Editing an antibody Fv against a death domain-containing protein

The target is a death domain-containing protein from Muraenolepis orangiensis, and the sequence here may be just one domain of it. The site is mostly helical and mixes hydrophobic side chains with glutamates and other polar residues.

Target: MPNKFNVRRGQDLSEIQLLQVAETLGQEWEQAAIYLKLSITDLDNIKAERQASVSMQKLKMLVLWKKQRPPGEATAQHLLSSLEDLKDLSCEARQILEEMMKE

Starting Fv: VH: QVQLVQSGAEVKKPGESVKVSCKASGYTFTVGYLHWVRQAPGQGLEWMGWISPRSGRTQYNEKFKGRVTITADKSTSTAYMELSSLRSEDTAVYYCARFFGDYTYWGQGTTVTVSS VL: DIQMTQSPSSLSASVGDRVTITCKASQNIGKFVAWYQQKPGKAPKLLISSASDLQSGVPSRFSGSGSGTDFTLTISSLQPEDFATYFCQQLLDLPWTFGQGTKVEIK

Structure prediction before any mutation:
């Protein structure tokens, strides 16, 4: 049971949570990388490493985003906020992040 | 509290089909995936597939392709797994499961017995 | 498919013993491994995620280690409630696959 006085703070997303988010992203995932402030070079390197697996490219993109942020600044709320202007973000991705935030 | 409540035990003959239900409560049914996993007697767990209840999109373990159909009814928060052309080796306990965040939630299991 | 090979398939131990169960993946799966405990007639219970992350409410006598292809679940001091079957699972790629299980029995 959540402790009311110990209000759930956003923890940084785990790699398992990032995998779950990555699974919900569609073709907009490259545009998402731009909104997440990854360089074009970063994106090119990810695609070159994982040519056979778009699913692993999406995961690697999110893991790289997390690695570039200070500890405590890679939460579900931070990810959703970074993508707030991406109008093509899948409804599934938005919903999974919102559900992760309710904790 | 997240709960997954499955339909009762089934006894079937080879060649028949079985449809197991899984009613979800305590979370937003359309968020995340619902998985089906089975366990034959004395054996390990075997992943069968998943469904996104929001979109109806599925993915199946190739071992079961052509025999397994997973569906979901958003209005009742219920997922279904149908396995056709049953064989004796399909005798198992069938679980629905939610894997979300760092948590897993399992139904109580449904025993399906296929006997000739 | 990624195969998960678990050993031993069974073991006998006494309360207080240190128990070690290993799981080997057929290819590099990083840390995308979970460990489950299962008691007869019950669904599996998640103990460890991401190879080593102990789940909330799981006693600290349970620990996990490993990365790549070789993974270990350790129970530092076996308790009566720990007699069960344990499974590893890889979560990197579909189909998700499980080890065949290790039954821990009372000696």
């Amino acid at each position: 049971m959540p402790n009311k006085f110990n209000v759930r703070r956003g923890q940084d997303l785990s790699e398992i949570q990032l995998l779950q988010v990555a699974e919900t992203l569609g073709q907009e995932w490259e545009q998402a990388a731009i909104y997440l402030k990854l360089s074009i070079t970063d994106l090119d390197n990810i695609k070159a490493e994982r040519q056979a697996s778009v699913s692993m490219q999406k995961l690697k993109m999110l893991v790289l985003w997390k690695k570039q942020r200070p500890p405590g600044e890679a939460t579900a709320q931070h990810l959703l906020s970074s993508l707030e202007d991406l109008k093509d973000l899948s409804c599934e991705a938005r919903q999974i992040l919102e559900e992760m935030m309710k904790e | 509290q997240v709960q997954l409540v499955q339909s009762g035990a089934e006894v079937k003959k080879p060649g028949e089909s079985v449809k197991v239900s899984c009613k979800a409560s305590g979370y937003t049914f359309t968020v995340g995936y619902l998985h089906w996993v089975r366990q034959a007697p004395g054996q390990g767990l075997e992943w069968m597939g998943w469904i996104s209840p929001r979109s109806g999109r599925t993915q199946y373990n190739e071992k079961f392709k052509g025999r397994v159909t997973i569906t979901a009814d958003k209005s009742t928060s219920t997922a279904y797994m149908e396995l056709s052309s049953l064989r004796s080796e399909d005798t198992a306990v069938y679980y629905c499961a939610r894997f979300f965040g760092d948590y897993t939630y399992w139904g109580q299991g449904t025993t399906v017995t296929v006997s000739s | 498919d990624i195969q998960m090979t678990q050993s031993p398939s069974s073991l006998s131990a006494s309360v207080g013993d240190r128990v070690t169960i290993t799981c080997k993946a057929s290819q590099n799966i990083g840390k995308f491994v979970a460990w489950y405990q299962q008691k007869p007639g019950k669904a599996p219970k998640l103990l460890i995620s991401s190879a080593s992350d102990l789940q909330s409410g799981v006693p600290s006598r349970f620990s996990g280690s490993g990365s790549g292809t070789d993974f270990t679940l350790t129970i530092s001091s076996l308790q009566p409630e720990d007699f069960a079957t344990y499974f590893c699972q890889q979560l990197l790629d579909l189909p998700w696959t499980f080890g065949q299980g290790t039954k821990v029995e009372i000696k």

All structures and outcomes below are inferred by computation, not observed in experiments. Numbering runs sequentially along each chain. Binder residues are marked heavy or light, and all others belong to the target.

In the starting model, the heavy chain meets Gln20, Glu23 and the stretch from Glu92 to Met100, while the light chain covers Glu15, Leu19, Met56 and Leu59. Each round edits the best design so far, called the parent sequence, and is compared with it.

1. Heavy Y33F removes the hydroxyl from a CDR-H1 tyrosine that lies against Glu23 and hydrogen bonds to its backbone. The design ranks better and becomes the parent sequence. The phenylalanine rests on Glu23 and Thr24. Heavy Thr30 and heavy Ser55 gain hydrogen bonds to Gln95 and Glu92 respectively, while heavy Asp102 loses one to Ser14. The benefit may come from this wider resettling of the interface.

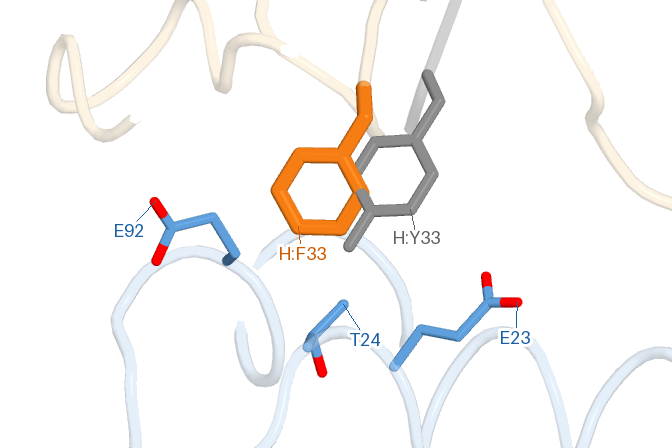
Heavy Y33F, with the old side chain in gray, the new one in orange, and target Glu23, Thr24 and Glu92 in blue. Dashes in these pictures mark polar contacts in a single prediction; the text goes by what most predictions agree on, which may be fewer bonds.

2. Light F32L/L92Y changes a CDR-L1 phenylalanine spanning Glu15, Ile16, Leu19 and Leu59, and a CDR-L3 leucine resting on Met56. The pair ranks worse and is dropped. Light Leu32 retains only Leu59, light Tyr92 still meets Met56, and heavy Trp50 loses its packing against Glu23. Reduced hydrophobic coverage is a plausible cause, though this round cannot separate the edits.

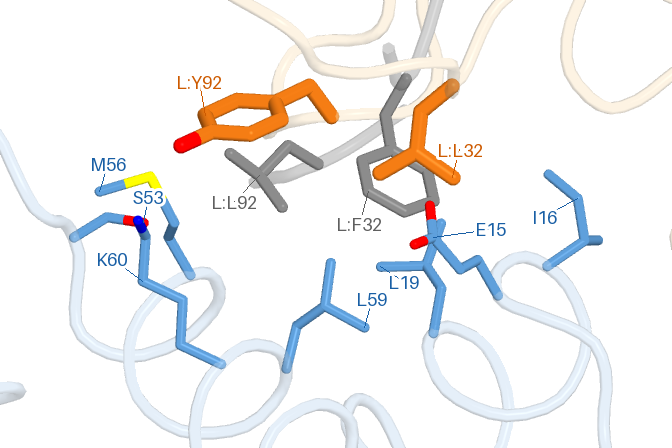
Light F32L/L92Y with target Glu15, Ile16, Leu19, Met56 and Leu59.

3. Light L92Y alone replaces the leucine on Met56. It ranks far worse, and no reliable pose emerges. Tyrosine may be too bulky here, but the contacts do not explain why it costs more alone than alongside light F32L.

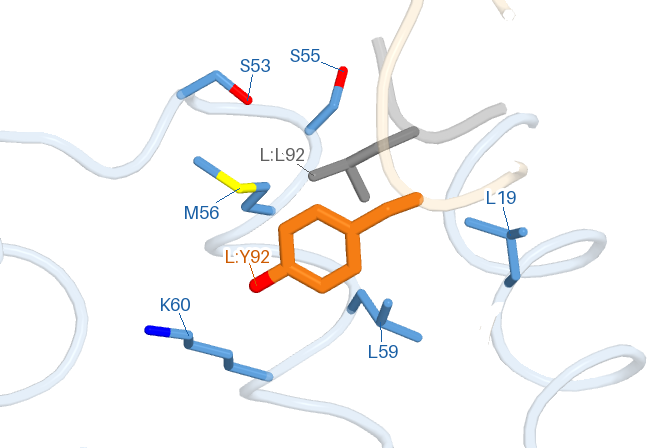
Light L92Y near target Leu19, Met56, Leu59 and Lys60.

4. Light F32L/S50Y shrinks the ring over Glu15, Ile16, Leu19 and Leu59, and enlarges a CDR-L2 serine that grazes Ile16. The result ranks far worse, with the Fv's placement uncertain. Either lost packing or crowding by the tyrosine could contribute.

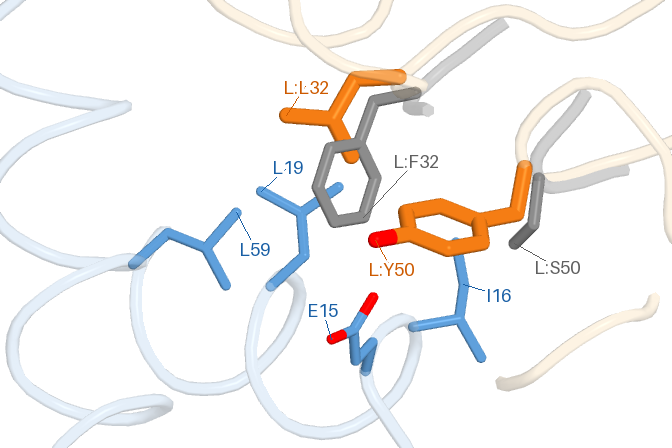
Light F32L/S50Y laid onto the parent's pose, with target Glu15, Ile16, Leu19 and Leu59.

5. Heavy G101H adds a side chain to a CDR-H3 glycine whose backbone hydrogen bonds to Gln20. This ranks worse. The bond survives and the histidine reaches Met100, but heavy Trp50 no longer lies against Glu23. Accommodating the ring may disturb the fit elsewhere.

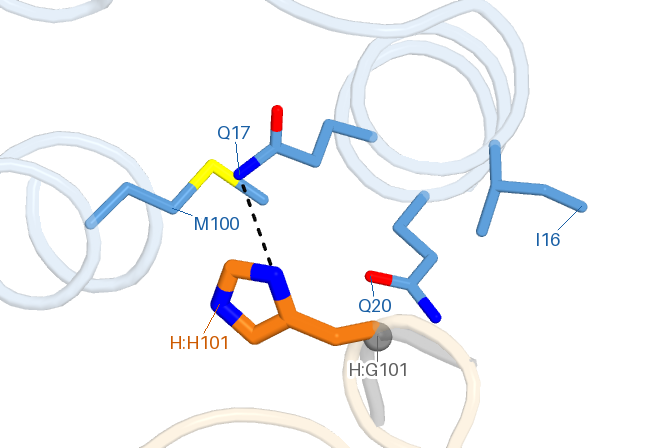
Heavy G101H among target Ile16, Gln17, Gln20 and Met100.

6. Heavy V31S puts a small polar residue in place of the CDR-H1 valine nestled against Gln95, Ile96 and Glu99. The variant ranks far worse and yields no trustworthy complex. Valine's methyl groups probably supply nonpolar packing around Ile96 that serine cannot.

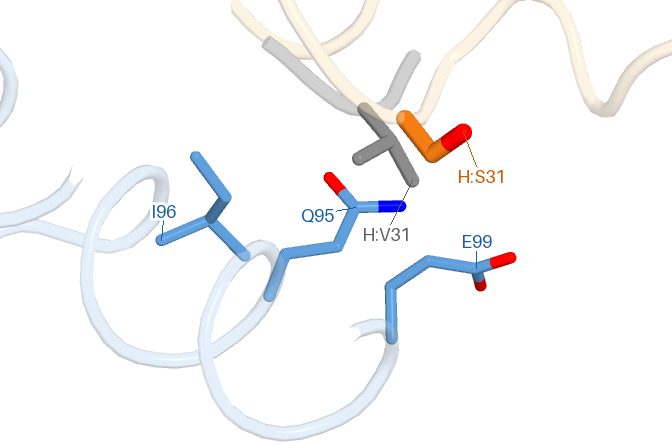
Heavy V31S laid onto the parent's pose, with target Gln95, Ile96 and Glu99.

7. Heavy T28R/light L91S alters two residues with only glancing contacts: the CDR-H1 threonine by Gln95 and Glu99, and the CDR-L3 leucine by Leu19. Together the edits rank far worse. Without a dependable pose, the cause is unclear and cannot be assigned to either one.

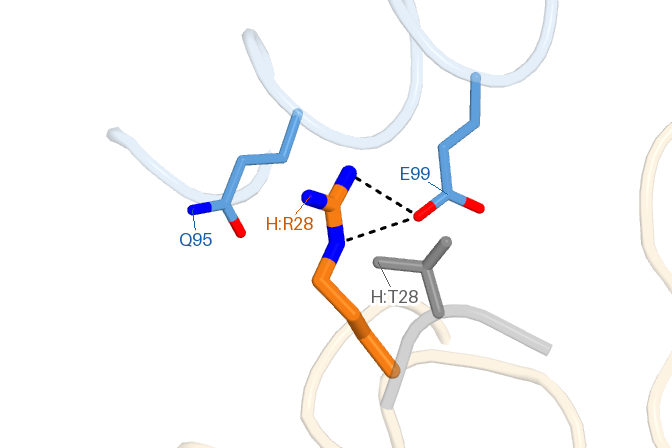
Heavy T28R beside target Gln95 and Glu99.

8. Light W96K exchanges a CDR-L3 tryptophan that just brushes Glu23 for lysine. It ranks far better and joins heavy Y33F in the parent sequence. Light Lys96 forms a salt bridge with Glu23. The likely gain is that a flexible, positive side chain gives this carboxylate a partner where the large ring offered little.

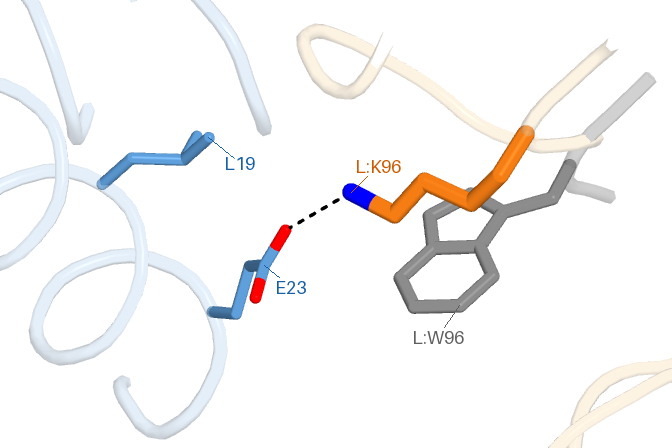
Light W96K with target Leu19 and Glu23.

9. Heavy S52I replaces a CDR-H2 serine that hydrogen bonds to Glu92. The ranking is about the same, so serine stays. The isoleucine and heavy Ser55 now pack against Glu92, heavy Phe33 against Gln20, and light Leu91 against Ile16. Added packing seems to offset the lost bond.

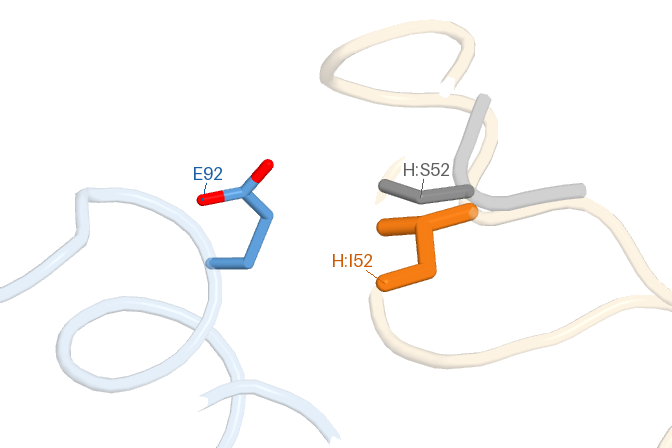
Heavy S52I next to target Glu92.

10. Heavy F33L trades the aromatic ring on Glu23 for a branched side chain. Leucine ranks worse. It still contacts Glu23, but heavy Trp50 loses its packing there, suggesting that the ring also helps position neighboring binder residues.

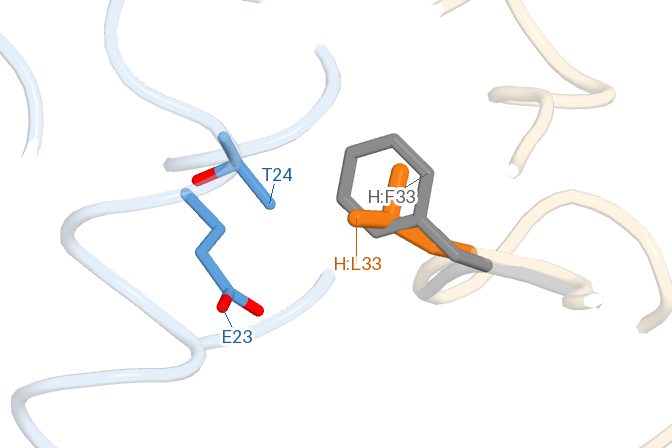
Heavy F33L with target Glu23 and Thr24.

11. Light D93Q removes the charge from a CDR-L3 position lying against Met56. It ranks about level with the parent sequence and is not kept. The glutamine only skims Ser53 and Met56, so the aspartate's packing appears to matter little.

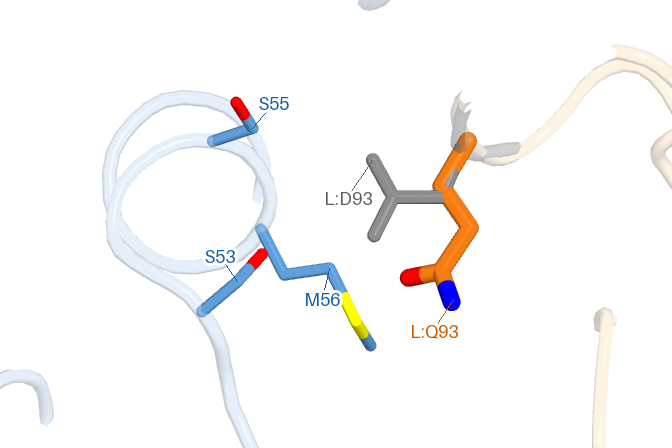
Light D93Q near target Ser53, Ser55 and Met56.

12. Light L91E places an acid where leucine lightly touches Ile16, Leu19 and Glu23. This edit ranks far worse, leaving the binding geometry unresolved. A carboxylate would probably be poorly solvated beside the hydrophobic residues and repelled by Glu23. The leucine may also support its own loop.

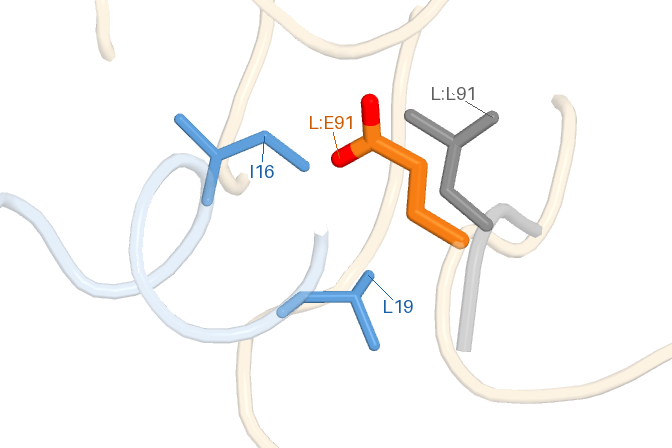
Light L91E laid onto the parent's pose, with target Ile16 and Leu19.

13. Light D93E lengthens the aspartate on Met56 while keeping its charge. The ranking hardly moves, and the parent sequence stands. Like glutamine, glutamate makes only faint contact with Ser53 and Met56, which suggests a tolerant position.

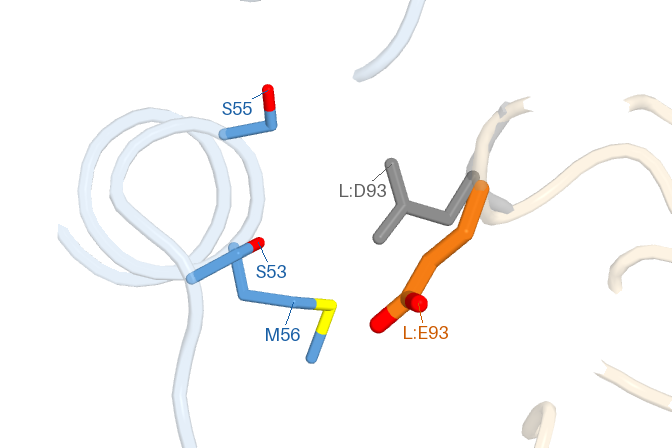
Light D93E near target Ser53, Ser55 and Met56.

14. Heavy F100L changes the CDR-H3 phenylalanine seated on Ile96, Glu99 and Met100. The design ranks worse. Leucine leaves that patch and merely grazes Phe5 and Gln20, and the backbone bond from heavy Gly101 to Gln20 disappears. Hydrophobicity alone seems insufficient to hold the loop in place.

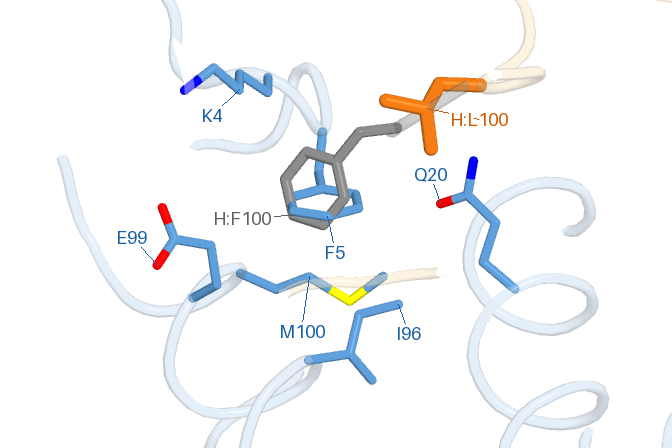
Heavy F100L with target Phe5, Gln20, Ile96, Glu99 and Met100.

15. Light L92I swaps the leucine on Met56 for its isomer. The two rank about equally, and leucine is retained. Isoleucine leans on Leu59 instead, apparently exchanging one hydrophobic contact for a comparable one.

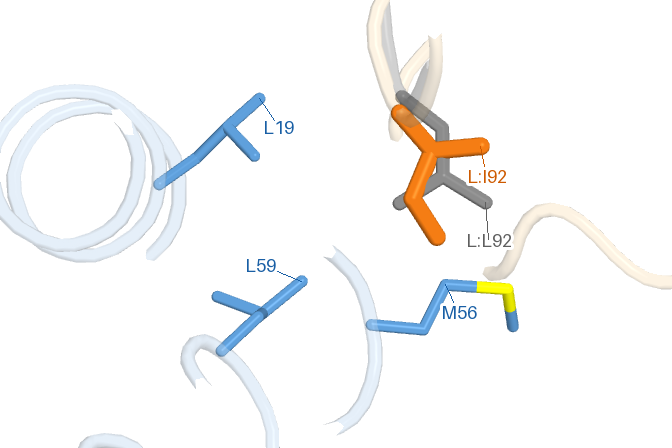
Light L92I among target Leu19, Met56 and Leu59.

16. Heavy F33V/light L92R shrinks the residue on Glu23 and puts a positive charge at the position on Met56. The combination ranks far worse. Valine scarcely reaches Glu23, while arginine keeps Met56 but sits close to the similarly charged Lys60. Light Phe32 also loses Ile16 and Leu19. Both repulsion and lost packing may contribute, in unknown shares.

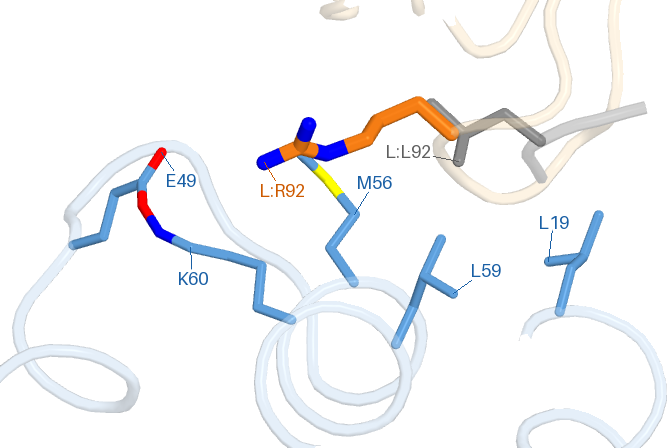
Light L92R with target Leu19, Glu49, Met56, Leu59 and Lys60.

17. Heavy F100Q substitutes a polar amide for the ring on Ile96, Glu99 and Met100. It ranks worse. Glutamine makes only marginal contact with Gln20, and heavy Gly101 again loses its backbone bond, although light Asp93 gains packing and a hydrogen bond with Ser55. The shared pattern with leucine suggests that the ring anchors CDR-H3.

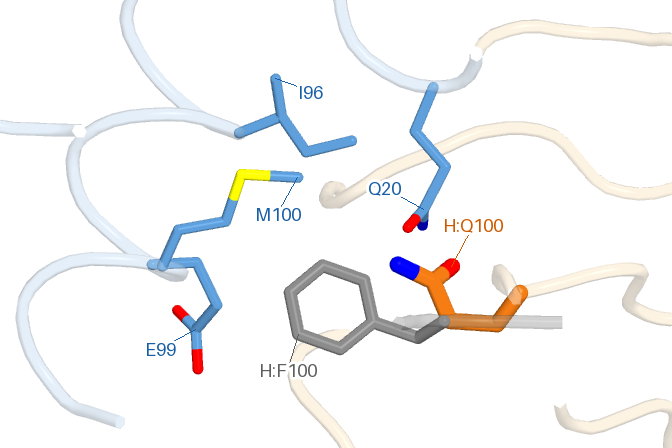
Heavy F100Q with target Gln20, Ile96, Glu99 and Met100.

18. Heavy R54Q/F99Q replaces a CDR-H2 arginine lying on Cys91 and Glu92, and a CDR-H3 phenylalanine that brushes Gln20. The pair ranks better and is carried forward. Heavy Gln54 keeps both contacts and adds packing and a hydrogen bond with Gln95, which loses its bond to heavy Thr30. Heavy Gln99 still only brushes Gln20. The new Gln95 contacts could explain the gain, but neither edit is tested alone.

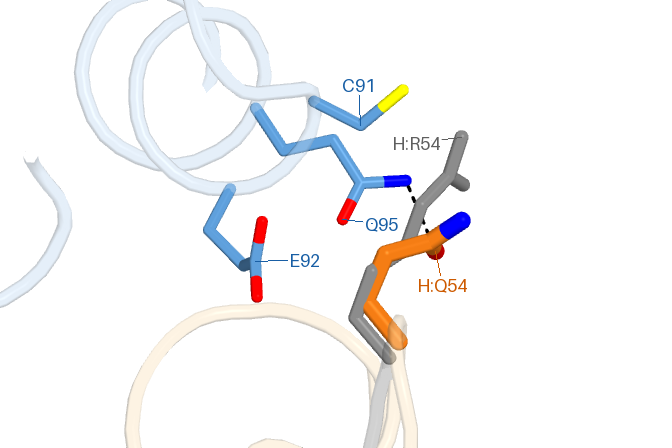
Heavy R54Q beside target Cys91, Glu92 and Gln95.

The best design overall carries heavy Y33F/R54Q/F99Q and light W96K. It ranks far better than the start, and its interface is predicted with confidence.

Final Fv: VH: QVQLVQSGAEVKKPGESVKVSCKASGYTFTVGFLHWVRQAPGQGLEWMGWISPQSGRTQYNEKFKGRVTITADKSTSTAYMELSSLRSEDTAVYYCARQFGDYTYWGQGTTVTVSS VL: DIQMTQSPSSLSASVGDRVTITCKASQNIGKFVAWYQQKPGKAPKLLISSASDLQSGVPSRFSGSGSGTDFTLTISSLQPEDFATYFCQQLLDLPKTFGQGTKVEIK

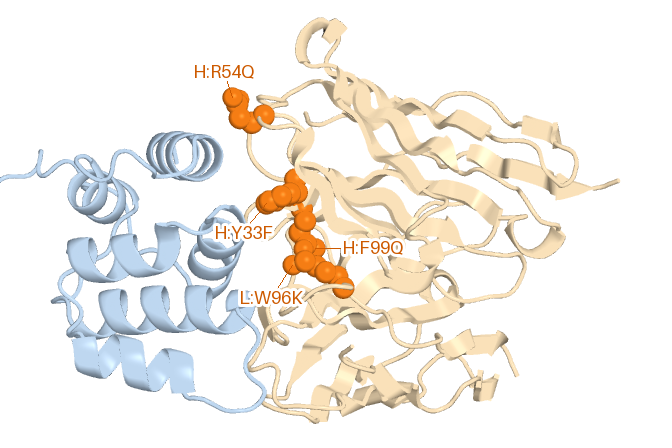
The whole final complex, with the target in pale blue, the binder in pale orange, and side chains that differ from the start as orange spheres.

Against this target, the predictions favor well-fitted hydrophobic contacts together with partners for the glutamates. Heavy Val31 and heavy Phe100 cover the surface around Ile96, with a nonpolar side chain preferred at the first and an aromatic ring at the second. Light Phe32 spans Glu15, Ile16, Leu19 and Leu59, and light position 92 suits leucine or isoleucine.

Glu23 is best served by a positive charge from light Lys96, with the rings of heavy Phe33 and heavy Trp50 alongside. Glu92 takes a salt bridge from heavy Arg57 and hydrogen bonds from heavy Ser52 and heavy Ser55, though isoleucine does about as well at heavy position 52. Glutamines at heavy positions 54 and 99 are favored as a pair, and light position 93 accepts aspartate, glutamate or glutamine.

The predictions argue against serine at heavy position 31, smaller nonaromatic residues at heavy positions 33 and 100, and histidine in place of heavy Gly101. On the light chain, they disfavor an acid at position 91, tyrosine at position 92 and, less certainly, a positive charge near target Lys60.